A tryptophan on an exposed helix, with leucines and an aspartate nearby, marks the binding site on this target, a rhodanese domain-containing protein from Roseibacillus. The binder is a 75-residue minibinder built from β-strands. All structures and effects on binding described here are computed, not measured.

Target sequence: MISSLPDPDRSMKELLREFPSARRALFADFHIGGCQSCAFSEEDTLAEVCRQHELAVTAVQETILRSHEQEQALLVPPLSLKEEMRKENPPLLVDVRTREEHEAVALPGSQLLTESTLGALTASDPTARIILYDHTGKTVLDQVSWFRGHGLKETFALAGGIDAYAREADPSLPRYRLELD

Starting binder: MVERAEVEIKEVLEGMADARIRELDKNGRVLKEREMFINAENFERYEYDKEEEVVTLYFRGYVQEFYFNQHIRLQ

Backbone model:
């Protein structure tokens, strides 16, 4: 399959929505932006940002696409996880949400990440397949990075979190919202 | 009446930390408390918005918001 190259005439806002990994990759490779001193306007196009930093658009496009492909390789779709859970040696499921969320609804067979369960995981078989999940998949990859950086190289994340799993793979699992009063 | 927030970070393993996020009144009484694990290797700072009752945790490359007045509604 040929992946579409990031469109250089699209705004950075739109581009970062389509390629969430790009924010970190652009900083790491080209010193574009940053946590507290983002130098570019989100309304600038990718082409404009490249011009401002005297960078070839193609080099920046390649970095964005590569980082996206790397991130996608860490994600397990809900239907794929459902299939894995049916096998004799299913992956370890680890919930990185709050205890309150875990007690309200959790993937069957999953364990909440706590001091105790983290200790057990890091002391276990480093080749174990581990799938971390959060509510909607938005923050879990930071935890995946930690696990992989500490020897658990077969750690992945559930794409879209438990919400996507309930929607797409297991309709008996309740969905929930975090509501403000 | 809420006045401020505190984020206490206790490192459990290298970089993985238990964060206790507290909302306090003017007398220092804890009104609400939540606990979550964070990757503290990337954690930089936090801010509190008293009006919205939200703590924003700033990490290298992303932010995470935590709302004290949020609750779980099953569908």

The tryptophan is the target's W146, and the binder's L13, M16 and N39 gather around it. The binder's N39, N42 and Y62 form hydrogen bonds with target D142, while its last strand pairs with the target strand running through R177 and E179. Each candidate is made from the current lead, initially this starting design, and compared with it.

The first candidate carries L13→M and E23→T, and predicted affinity rises. In the binder's first strand, L13 rests against target T122 and W146; methionine keeps both and also reaches L118. T23, like the glutamate before it, has no lasting target contact. The longer, flexible methionine plausibly fits this nonpolar patch better, although neither replacement is tested alone. Both pass into the current lead.

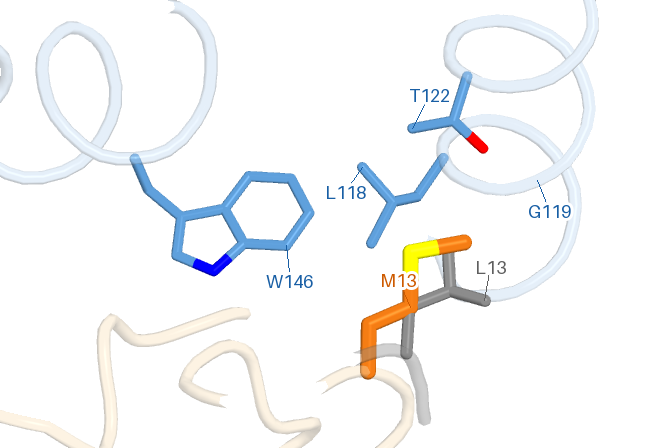
L13→M beside target L118, T122 and W146, with the old side chain in gray, the new one in orange and the target's residues in blue. The close-ups each come from a single predicted structure, whose polar contacts are dashed; only those that persist from model to model count as bonds in the text.

With Y62→N and I72→R, predicted affinity falls steeply. The binder's Y62 lies against target T139 and D142 and hydrogen-bonds to the aspartate, which the shorter asparagine only grazes. I72, in the last strand, nestles among target E100, E101, A104 and Y176, whereas arginine merely brushes E100 despite their opposite charges. Either loss of fit could account for the result.

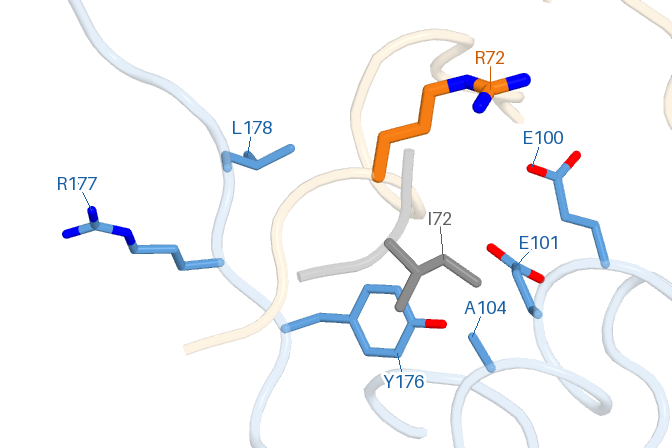
I72→R among target E100, E101, A104 and Y176.

Q70→E on its own lowers predicted affinity. Glutamine and glutamate both lie along target L178, E179 and L180, so the local contacts offer no clear explanation. A new negative charge near target E179 and D181 may be unwelcome, and the binder's R34 and M36 also lose packing elsewhere. The current lead keeps its glutamine.

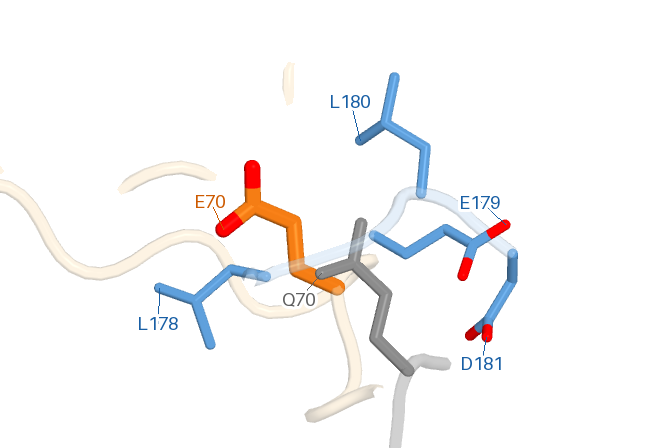
Q70→E alongside target L178, E179, L180 and D181.

Combining M36→S with Q64→Y brings a large fall in predicted affinity. M36, in the binder's third strand, covers target loop residues R97 and T98, and the small serine makes no stable contact. Q64 only skims target T139, and tyrosine finds no steady partner. Lost methionine packing is the more visible cause, but the tyrosine may share the blame.

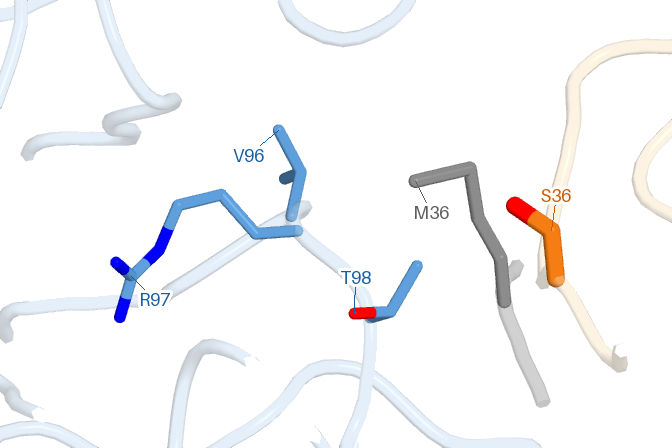
M36→S facing target V96, R97 and T98.

The pair M16→I and I72→D also sends predicted affinity sharply down. At binder position 16, isoleucine preserves the contacts with target L118 and W146. Aspartate at position 72 retains target Y176 but gives up E100, E101 and A104. A carboxylate is probably a poor substitute for a hydrocarbon so close to glutamates, though the effects of the two replacements cannot be separated.

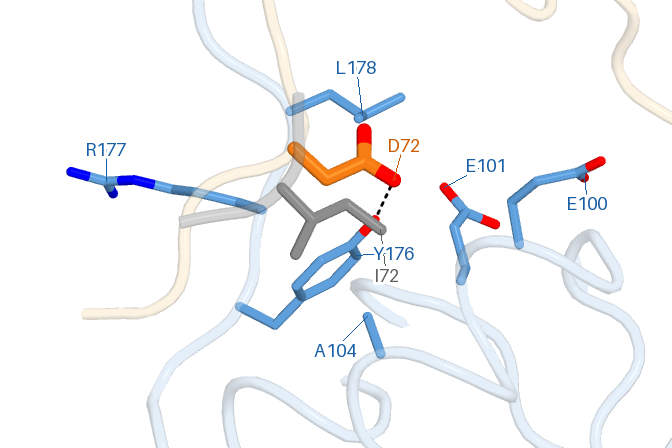
I72→D with target E100, E101, A104 and Y176.

When F37→D accompanies R73→Y, predicted affinity falls far below that of the current lead. The binder's F37 had lain across target L113, T114, E115 and L118, while R73 paired its backbone with target R177 and formed a salt bridge to E179. The candidate cannot be placed reliably on the target, so its contacts are unknown. An acid near target E115 and the removal of E179's charged partner are both possible causes.

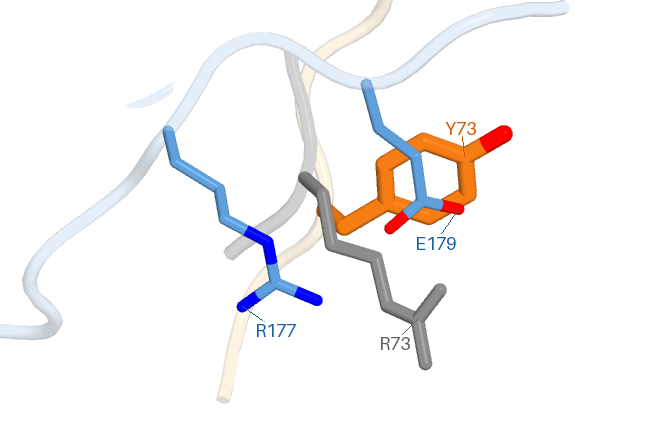
R73→Y near target R177 and E179, with the candidate laid onto the current lead's pose.

Next, E14→P is joined with Q70→E, and predicted affinity rises. In the loop after the binder's first strand, the backbone of E14 hydrogen-bonds to target W146. With proline it bonds to H150 as well, and the binder's neighboring G15 gains a backbone bond to W146. E70 now only brushes target L178, E179 and L180. Because Q70→E alone was unfavorable, the proline is the likely source of the gain, perhaps because its ring holds the loop in a suitable shape. Both replacements are carried forward.

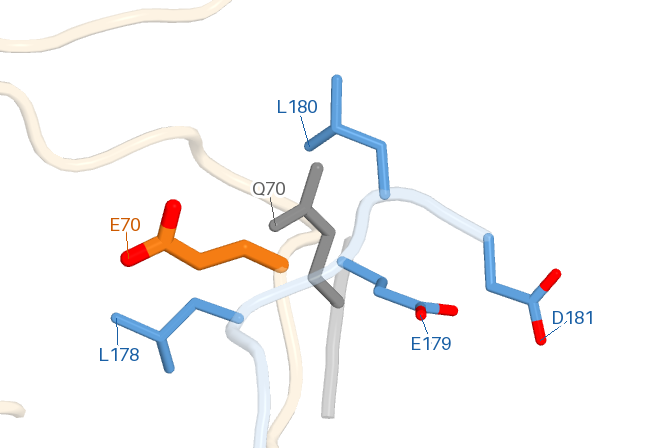
Q70→E, here made together with E14→P, beside target L178, E179, L180 and D181.

A candidate with N42→G and Q75→D shows a steep fall in predicted affinity. The binder's N42 touches and hydrogen-bonds to target D142. Glycine does neither, and the binder's N39 and Y62 lose their bonds to that side chain too. At the binder's end, D75 keeps the backbone pairing with target R175 and adds a salt bridge to R177. The disrupted network around D142 seems to outweigh any benefit from the new ion pair.

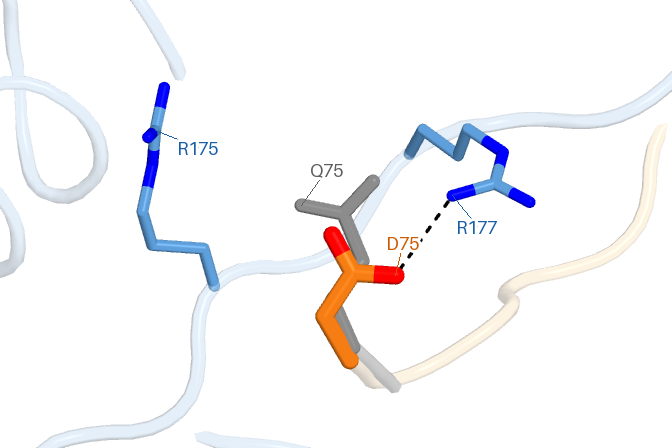
Q75→D next to target R175 and R177.

The single replacement Y62→R makes predicted affinity fall. Arginine forms a salt bridge with target D142 in place of the tyrosine's hydrogen bond, but loses the contact with T139. Elsewhere, the bond from binder G15 to target W146 disappears, as do salt bridges to target R99 and E100. Complementary charge apparently does not repay the loss of a ring that supplies both packing and a well-placed hydroxyl.

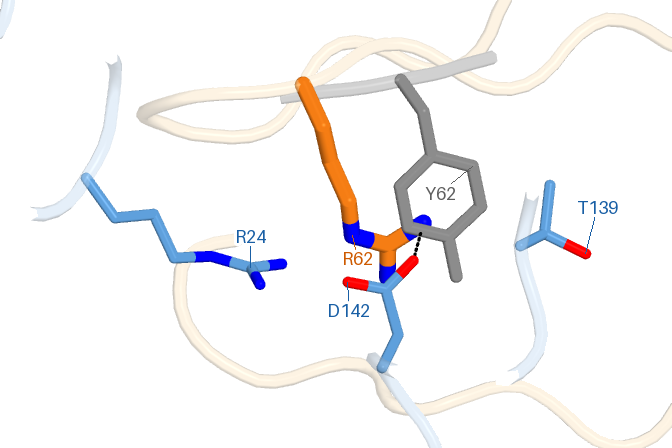
Y62→R among target R24, T139 and D142.

V54→L and R60→G together cut predicted affinity heavily. Neither valine nor leucine at binder position 54 engages the target, and loop position 60 only trades a glancing contact with target R24 for others with F27 and G34. These contacts do not explain so large a change. An effect on the binder's own shape is possible, since its G15 and N39 lose hydrogen bonds to target W146 and D142.

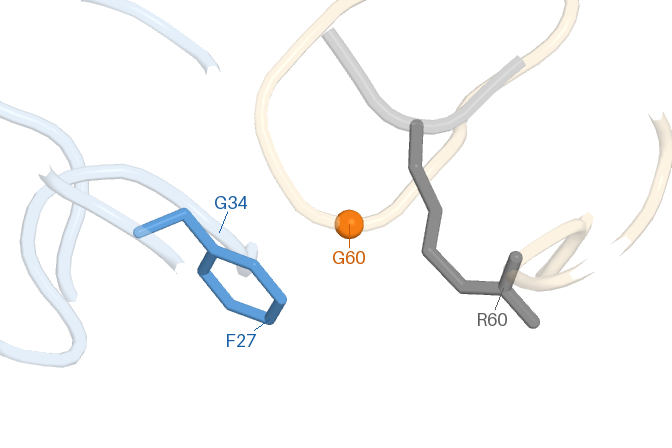
R60→G near target F27 and G34.

With P14→N and N39→T, predicted affinity again falls a long way. N14 keeps the backbone bonds to target W146 and H150, although the binder's G15 loses its bond to W146. N39 had bonded to both the backbone and side chain of target D142 while leaning on W146; threonine simply rests against D142 and Q143. Its shorter, branched side chain probably cannot reproduce the amide's bonds, and a looser loop may add to the cost.

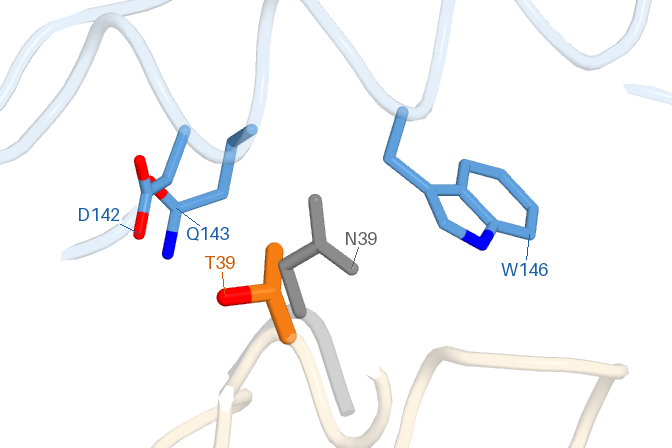
N39→T with target D142, Q143 and W146.

Pairing E35→L with E70→H lowers predicted affinity. The binder's E35 forms a salt bridge with target R99, whereas leucine makes only faint contact with T98 and R99. Histidine sits more closely against target L178, E179 and L180 than glutamate does. One reading is that the lost salt bridge matters more than the recovered packing.

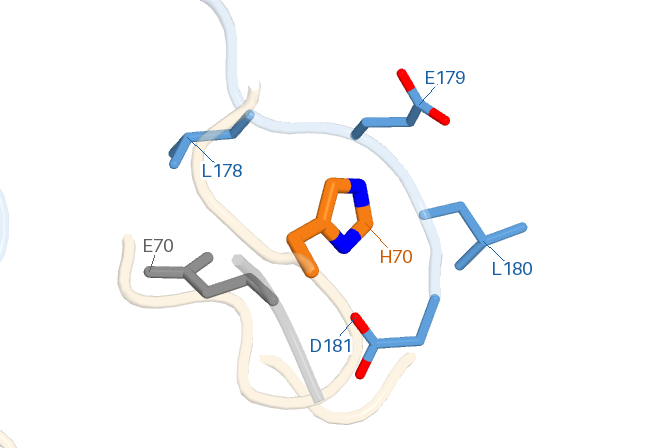
E70→H along target L178, E179, L180 and D181.

F66→T and R73→S produce a large fall in predicted affinity. S73 maintains the backbone pairing with target R177 and still touches E179, but cannot form the arginine's salt bridge. F66 has only marginal contact with target T98, and threonine has none that persists. The missing charge pair may be responsible, though removing an aromatic ring could also unsettle the binder's fold.

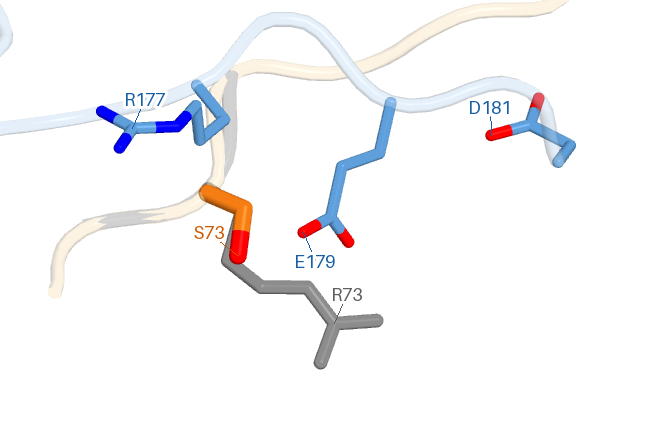
R73→S opposite target R177, E179 and D181.

F37→K leaves predicted affinity about level. Lysine keeps the phenylalanine's contacts with target L113, T114 and E115 and its backbone bond to Q143, while losing L118. Its long hydrocarbon stem can apparently stand in for much of the ring, suggesting that aromatic character is dispensable here. The current lead is unchanged.

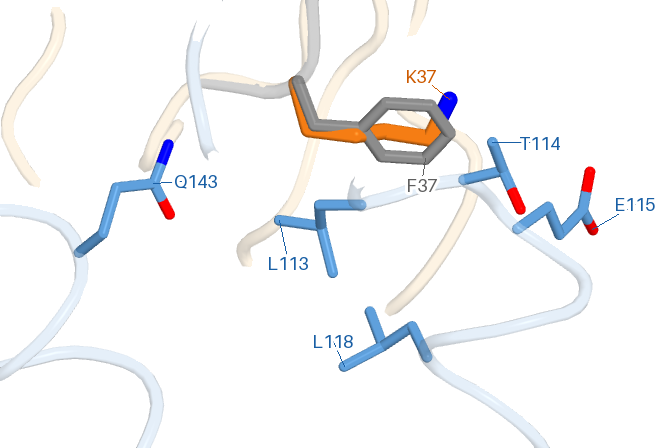
F37→K against target L113, T114, E115, L118 and Q143.

At the same position, F37→M raises predicted affinity. Methionine retains target L113 and T114 and the backbone bond to Q143, but no longer lies against E115 or L118. No new contact explains the gain; a flexible, uncharged side chain may simply settle here more easily than a rigid ring or a charged group. This candidate becomes the current lead.

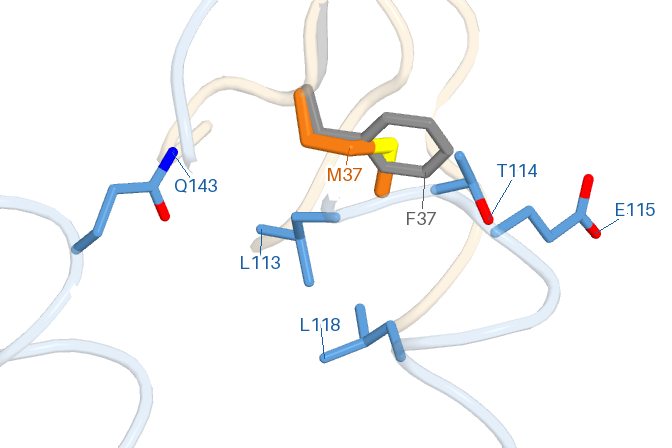
F37→M against target L113, T114, E115, L118 and Q143.

After the charge reversal E33→K, predicted affinity is essentially unchanged. Either side chain, projecting from the binder's third strand, scarcely reaches target E100, and lysine forms no salt bridge with it. Binder M13 loses contact with target W146, and P14 its bond to H150, without an evident net cost. Position 33 seems too peripheral for its charge to matter much, and the replacement is not kept.

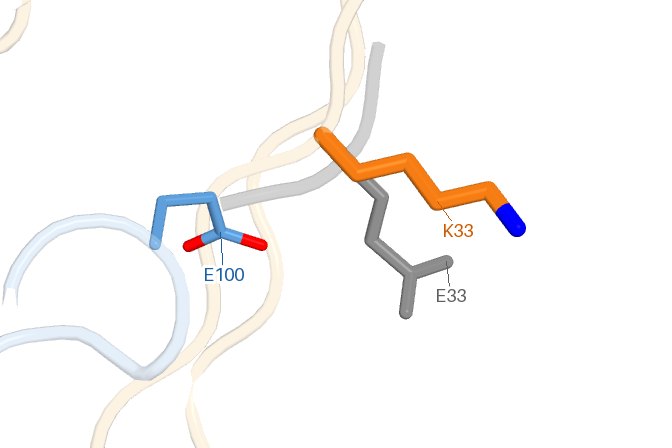
E33→K near target E100.

The best design overall is therefore the F37→M candidate, which also inherits L13→M, E23→T, E14→P and Q70→E. Its predicted affinity is far above that of the starting binder, and its interface is modelled with confidence.

Final binder: MVERAEVEIKEVMPGMADARIRTLDKNGRVLKEREMMINAENFERYEYDKEEEVVTLYFRGYVQEFYFNEHIRLQ

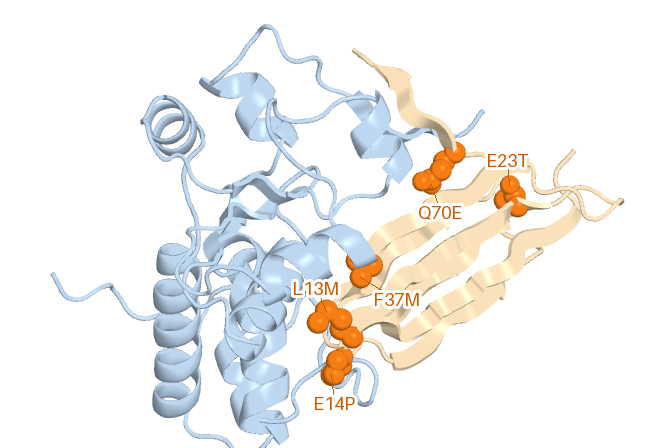
The whole final complex, with the target in pale blue, the binder in pale orange and the side chains that differ from the start as orange spheres.

Around the target's W146 and L118, the predictions favor flexible nonpolar side chains, with methionine at binder positions 13 and 16, and probably a proline at 14 in a loop whose backbone bonds to W146 and H150. Against target L113 and T114, methionine is the best residue tried at binder position 37. Target D142 appears to prefer neutral hydrogen-bond donors, supplied by the binder's N39, N42 and Y62. Along the third strand, the favored designs keep binder E35 paired with target R99 and M36 against target T98. In the last strand, they combine backbone pairing with a nonpolar I72 beside target A104 and Y176 and a positive R73 opposite target E179.

The predictions argue against shortening the side chains around target D142, exchanging binder Y62 for arginine, placing a charge at position 72 or removing the one at 73. Most of that evidence comes from paired replacements, so the cost of each remains uncertain. Glutamate at binder position 70 survives in the final design but is unfavorable when tested alone. Against this target, a new salt bridge is not expected to help if it comes at the expense of close packing or established hydrogen bonds.